Q: What surface does the binder cover? The target is an ankyrin repeat domain-containing protein from Legionellales, and the binder is a nanobody.

Target: MTLFPKAQRLEILLGQNFSSKTIFHAIAKYPENINNILSLLPEEHWLESFSTQDDAGNTVFHYAAQYPDSFGRILALLSNEQCLEMLKITNNSSSSVLSRVTDDDKNIEMISKRLPLFKIPPKASDRPPLQ

Starting binder: QVQLQESGGGLVQAGGSLRLTCALSERIASFLGVGWFRQPPGKEREFVASLTKSGVITHYTDSVKGRFTISRDNAENTLYLQMNSLKTEDTAVYYCAASRLAVKGNPQNYAYWGQGTQVTVSS

Computed backbone of the complex, before any changes:
């Protein structure tokens, strides 16, 4: 990969296979492979790659949501506004990235700190204090 | 404020062609995903075509593949839909739409919409 001209790297790294998957969809659970591929892709193309949807409507984040290290690593590369937009993307089953993360306390805490204006619904077991 | 504005709709005979134009505001022109949707009479809005800002990725719904071409002129901030070999089932209100992100054909992922232009294909 590092021996290819920049334009050829873009076609390979941004391109989709017959299932509309990019390389990032394939490596979503492997945080070190994500870092290695990002070192080859110019930063101005990272957001397009991360938001690309496959045939099921899934972004890399829909797959990475069950892998906290991968999810956190990719999310750390985005601005707070970009994170908010990414978390709202829905797949073909109307499942958002956020909906896949809401039961993972580690990622919920990170999102709450970065996006204080973004309201995450309380879990069913949560109770307000009595007045 | 209008940030996307469609034009170029009209009445056309089956087998004919139309080119739809969507003028993008400067702000919308910086977004990563743009596309066309349509709403046939009495039906829900459905995906037609999308294009990423890089131009690497295009998507078309199956019924328009080979007949419709989405394209973009970055110097004019304009999105196009060239519609060839039109069929009566292509009759609909056509909308351009935009997303900050390079999303696909789910209208829920598009936050910005034009007001629509009517395309009517007569037999």
């Amino acid at each position: 990969m590092t021996l290819f001209p920049k334009a050829q790297r873009l076609e390979i790294l941004l391109g989709q296979n017959f299932s509309s998957k990019t390389i990032f969809h394939a490596i979503a659970k492997y945080p070190e492979n994500i870092n290695n591929i990002l070192s080859l892709l110019p930063e101005e193309h990272w957001l397009e790659s991360f938001s690309t949807q496959d045939d099921a409507g899934n972004t890399v984040f829909h797959y990475a949501a069950q892998y906290p290290d991968s999810f956190g690593r990719i999310l750390a590369l985005l601005s707070n506004e970009q994170c908010l937009e990414m978390l709202k993307i829905t797949n073909n089953s109307s499942s958002s990235v956020l909906s896949r993360v809401t039961d993972d306390d580690k990622n919920i805490e990170m999102i709450s700190k970065r996006l204080p204006l973004f309201k995450i619904p309380p879990k069913a077991s949560d109770r307000p204090p009595l007045q | 404020q209008v940030q996307l504005q469609e034009s170029g709709g009209g009445l056309v005979q089956a087998g004919g062609s139309l080119r739809l134009t969507c003028a993008l505001s400067e702000r919308i022109a910086s977004f990563l995903g743009v596309g066309w949707f349509r709403q046939p009479p009495g039906k829900e809005r459905e995906f037609v075509a999308s294009l990423t800002k890089s131009g690497v990725i295009t998507h078309y719904t199956d019924s328009v593949k080979g007949r419709f071409t989405i394209s973009r002129d970055n110097a004019e901030n304009t999105l196009y839909l060239q519609m060839n070999s039109l069929k009566t089932e292509d009759t609909a209100v056509y909308y351009c739409a935009a997303s900050r992100l390079a999303v696909k054909g789910n209208p829920q992922n598009y936050a910005y919409w034009g007001q629509g232009t009517q395309v009517t294909v007569s037999s």

A: The modelled site spans several helices and neighbouring loops. Every structure and outcome here is computed, with nothing measured in a lab. Numbering runs sequentially along each chain, without an antibody scheme. Each trial edits the best binder so far, called the parent.

Q: The start has no reliable placement, so its CDR1 residue Leu32 has no known partners. Is the L32I variant predicted to be a stronger binder or a weaker one?

A: A stronger one, and it becomes the parent. Ile32 rests against target Leu47 and Glu48; its branching near the backbone may suit that helix.

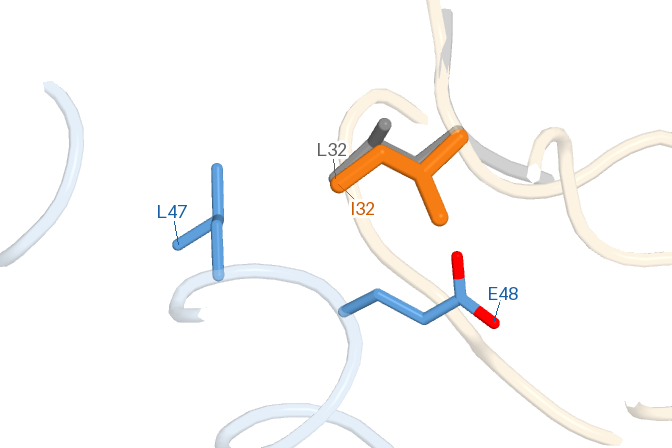
L32I beside target Leu47 and Glu48, with the old side chain gray, the new one orange and target residues blue. Only one of the repeated predictions is pictured each time, with dashes for its possible hydrogen bonds; the text counts only contacts that most of the models share.

Q: In CDR2, Ile57 lies against target Gln16 and Thr52. Does I57N strengthen predicted binding?

A: Yes, and the edit is kept. Asn57 still touches Gln16 and hydrogen-bonds to the backbone of target Leu14, suggesting that exposed backbone here favors a polar partner.

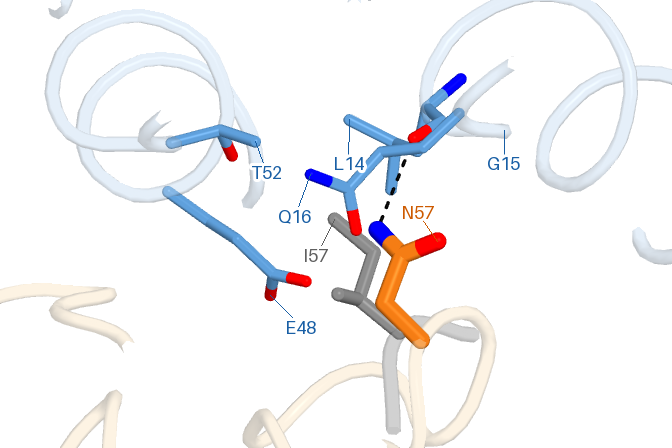
I57N with target Leu14, Gln16 and Thr52.

Q: Phe31 in CDR1 makes no lasting contact. Is the F31I variant expected to bind worse?

A: No, about equally, so the parent stands. Ile31 doesn't engage the target either, which probably explains it.

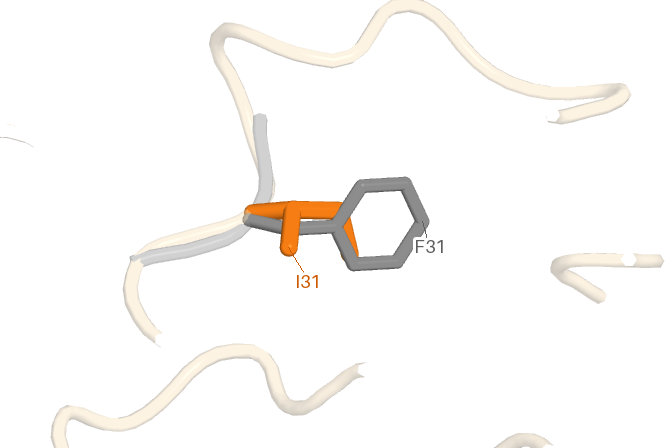
F31I, with no target residue near enough to draw.

Q: Val103 in CDR3 grazes target Ser51 and Gln53. Does modelled binding rise after V103R?

A: No, it falls. Arg103 only brushes Gln53, binder Leu101 leaves target Met86, and binder Gln108 and Asn109 lose hydrogen bonds to target Thr90. The long, charged side chain may displace the loop. Valine stays.

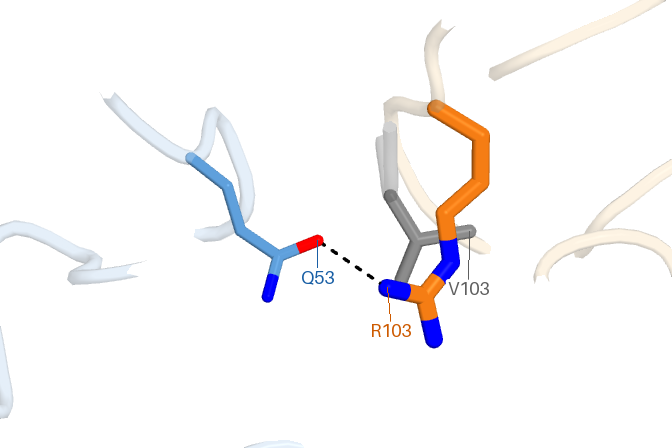
V103R with target Gln53.

Q: The binder's Thr52, in CDR2, touches and hydrogen-bonds to target Glu48. Would T52D bind any differently in the prediction?

A: Yes, far more weakly, and it is dropped. The binder no longer has a reliable placement, plausibly because aspartate repels the negatively charged Glu48.

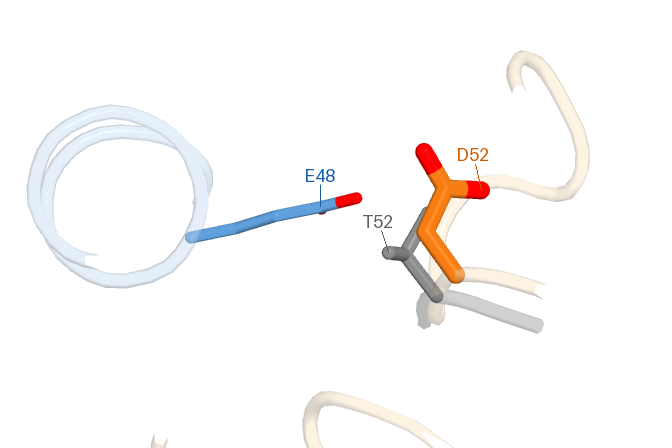
T52D with target Glu48.

Q: Next door, binder Lys53 just reaches target Glu48. Is K53R a predicted upgrade?

A: No, a sideways move, so lysine remains. Arg53 hydrogen-bonds to the backbone of target Glu44, perhaps too peripheral a contact to matter.

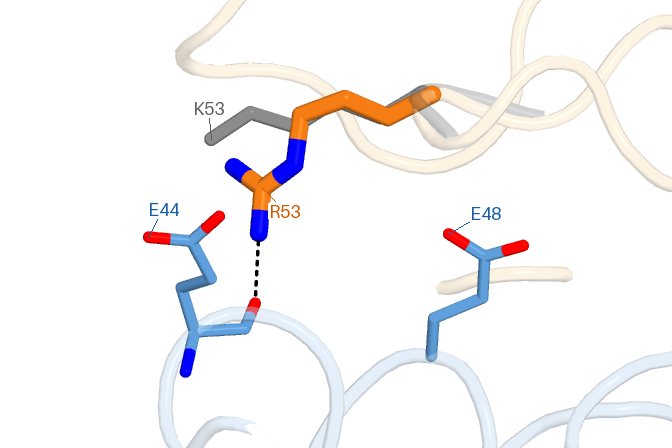
K53R with target Glu44 and Glu48.

Q: T52W replaces the binder threonine that bonds to target Glu48. Is that modelled as stronger or weaker than the parent?

A: Weaker, so it is set aside. Trp52 leans on target Gln16 and Thr52 but gives up Glu48, apparently a poor trade.

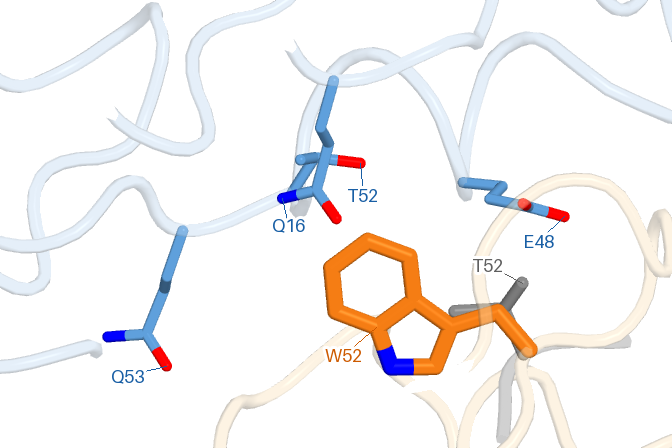
T52W with target Gln16, Glu48 and Thr52.

Q: Ser54 in CDR2 hydrogen-bonds to target Glu48 through both backbone and side chain. Does S54H strengthen computed binding?

A: No, it stays about the same, and serine remains. His54 keeps those bonds and adds one to target His45. However, binder Val56 leaves target Leu10 and Glu11, and binder Asn57 swaps its bond to target Leu14 for one to Gln16. Gains and losses may cancel.

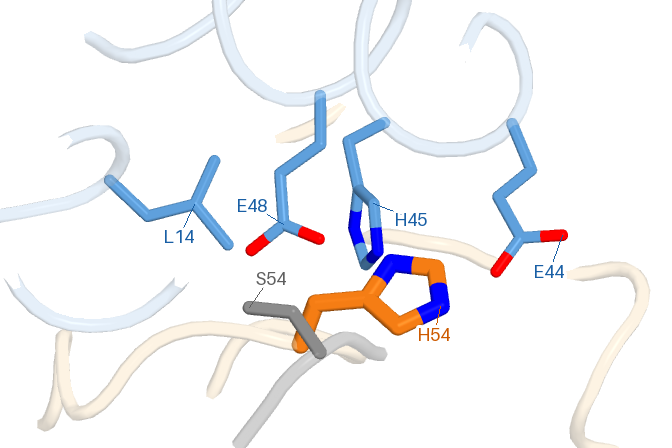
S54H with target Leu14, His45 and Glu48.

Q: Leu101 in CDR3 nestles among target Leu47, Ser51, Glu85, Met86 and Ile89. Is L101Y expected to bind worse?

A: No, about equally, and the parent is unchanged. Tyr101 touches all of those except Leu47, so the patch seems to accept a ring without rewarding it.

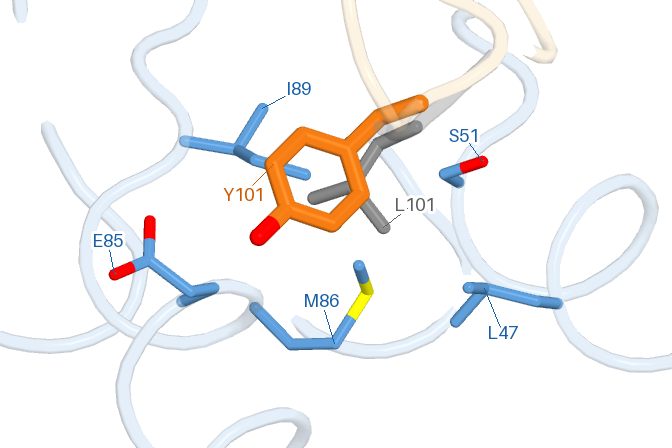
L101Y with target Leu47, Ser51, Glu85, Met86 and Ile89.

Q: Back at binder Ser54, bonded to target Glu48, does predicted binding rise after S54T?

A: No, it stays flat, and the edit isn't kept. Thr54 preserves the bonds and presses against target Leu14, His45 and Glu48. The added methyl group seems to contribute little.

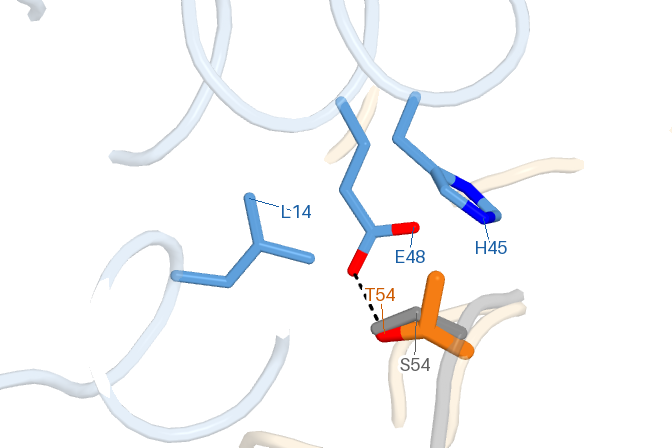
S54T with target Leu14, His45 and Glu48.

Q: Val56 in CDR2 sits on the target helix carrying Leu10, Glu11 and Leu14. Would V56Q change modelled binding?

A: Essentially no, so valine stays. Gln56 loses Leu10, while binder Val103 and Asn109 gain contact with target Ile89, possibly compensating.

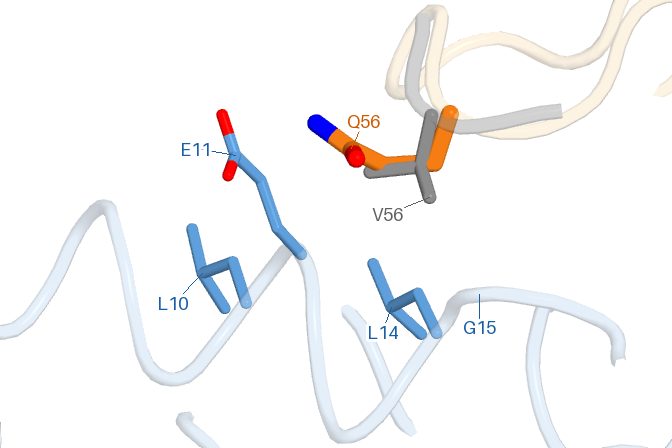
V56Q with target Leu10, Glu11 and Leu14.

Q: Binder Leu101 lies between the target helices bearing Leu47 and Met86. Is L101M a predicted upgrade?

A: Yes, and it becomes the parent. Met101 retains leucine's partners and also reaches target Gln82, while binder Val103 and Asn109 settle against target Ile89. A flexible, unbranched chain probably fits better than leucine or tyrosine.

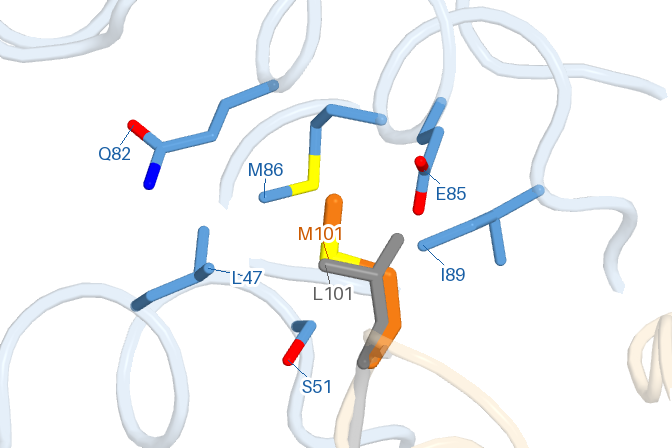
L101M with target Leu47, Gln82, Met86 and Ile89.

Q: Asn109 in CDR3 touches target Ile89 and hydrogen-bonds to Thr90's backbone and side chain. Does N109I give a stronger or weaker predicted binder?

A: A far weaker one, so it is dropped. Ile109 merely grazes target Gln53, binder Val103 leaves Ile89, and binder Lys104 loses its backbone bond to Gln53. Removing the amide likely unmoors the loop.

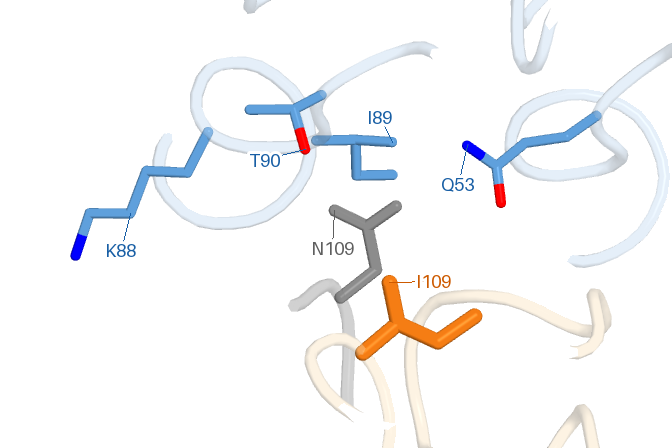
N109I with target Gln53, Ile89 and Thr90.

Q: Does N109S, shortening that same partner of target Ile89 and Thr90, strengthen computed binding?

A: No, it gets weaker, and asparagine stays. Ser109 makes no consistent contact, and binder Val103 again leaves Ile89. Serine is polar but probably too short to reach Thr90.

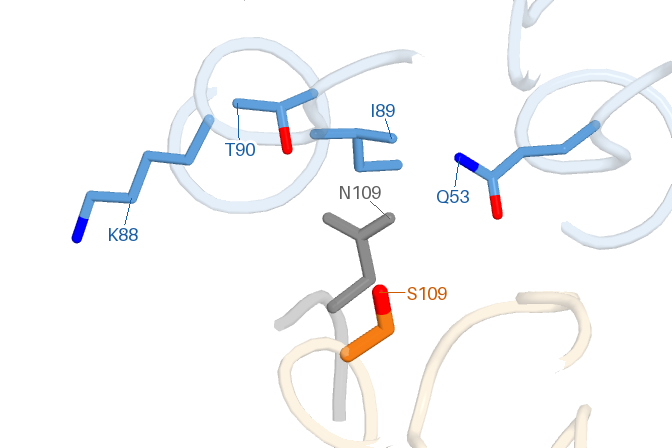
N109S with target Gln53, Ile89 and Thr90.

Q: Binder Thr52 still touches and bonds to target Glu48. Is T52Y expected to bind worse?

A: No, better, and it is carried forward. Tyr52 loses the hydrogen bond but lies against target Glu48 and Thr52. Binder Ala102 also gains contact with target Thr52 and a backbone-to-backbone bond with Gln53. Unlike tryptophan, tyrosine extends its reach without leaving Glu48, which may explain the difference, though the parent has also gained Met101 since then.

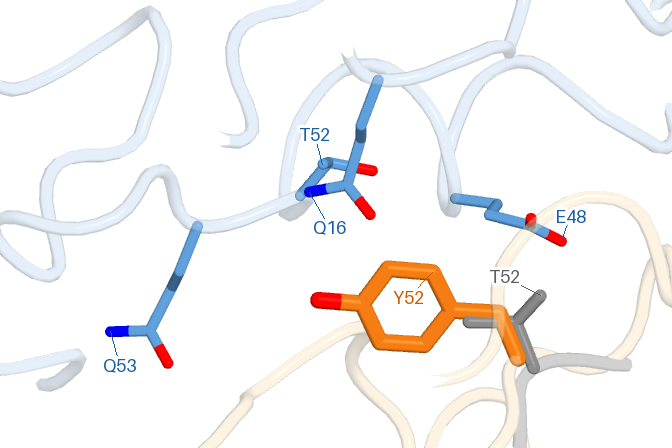
T52Y with target Glu48, Thr52 and Gln53.

Q: Binder Asn57 now hydrogen-bonds to the backbones of target Leu14 and Gln16. Does modelled binding rise after N57M?

A: No, it falls sharply, so asparagine remains. Met57 touches target Gly15 and Gln16 without those bonds. As with the original isoleucine, nonpolar contact seems a poor substitute.

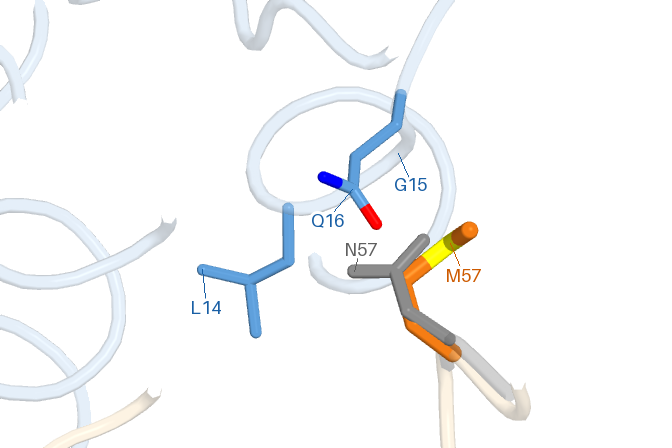
N57M with target Leu14, Gly15 and Gln16.

Q: Ala102 in CDR3 fits against target Glu48, Ser51 and Thr52, its backbone bonding to Ser51 and Gln53. Would A102T bind any differently in the prediction?

A: Yes, far more weakly, and alanine stays. Thr102 makes different bonds to Ser51 and Gln53 and touches target Ile89, but alanine's close fit disappears, and binder Val103 leaves Gln53 and Ile89. The space is probably too tight for threonine.

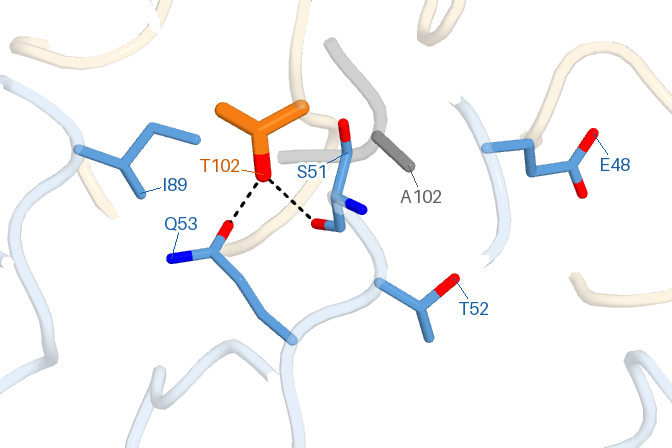
A102T with target Glu48, Ser51, Thr52, Gln53 and Ile89.

Q: Binder Val103 rests on target Gln53 and Ile89. Is V103H a predicted upgrade?

A: No, a large downgrade, and it is dropped. His103 hydrogen-bonds to Gln53 and still touches Ile89, but binder Met101 leaves target Gln82, and binder Ala102 loses target Thr52 and its backbone bond to Gln53. As with arginine, extra bulk seems to disturb the neighbours.

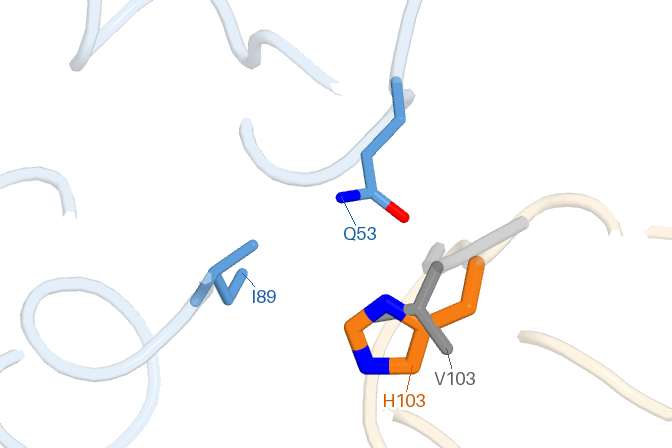
V103H with target Gln53 and Ile89.

Q: Which design comes out best overall?

A: The one carrying L32I, I57N, L101M and T52Y. It is predicted to bind far better than the start, with a confidently modelled interface.

Its sequence: QVQLQESGGGLVQAGGSLRLTCALSERIASFIGVGWFRQPPGKEREFVASLYKSGVNTHYTDSVKGRFTISRDNAENTLYLQMNSLKTEDTAVYYCAASRMAVKGNPQNYAYWGQGTQVTVSS

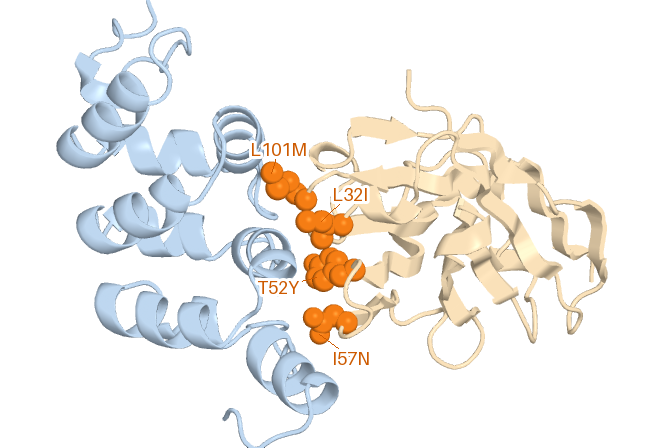
The final complex, with the target pale blue, the binder pale orange and side chains that differ from the start as orange spheres.

Q: What does this target want from a binder?

A: The predictions favor close packing on its helices, flanked by hydrogen bonds to its loops. Binder Ile32 and Tyr52 cover the area around target Glu48, while flexible Met101 spans the patch from target Leu47 to Ile89. Small Ala102 and compact Val103 appear to keep CDR3 seated. The amides of binder Asn57 and Asn109 anchor the flanks, at target Leu14 and Gln16 and at Thr90 respectively. Binder Lys104 forms a salt bridge with target Asp55, though no edit tests it.

Binder positions 31, 53, 54 and 56 tolerate the edits tried, without gain. The predictions disfavor aspartate or tryptophan at 52, the larger side chains tried at 102 and 103, and nonpolar replacements for either anchoring asparagine, as well as the shorter serine at 109.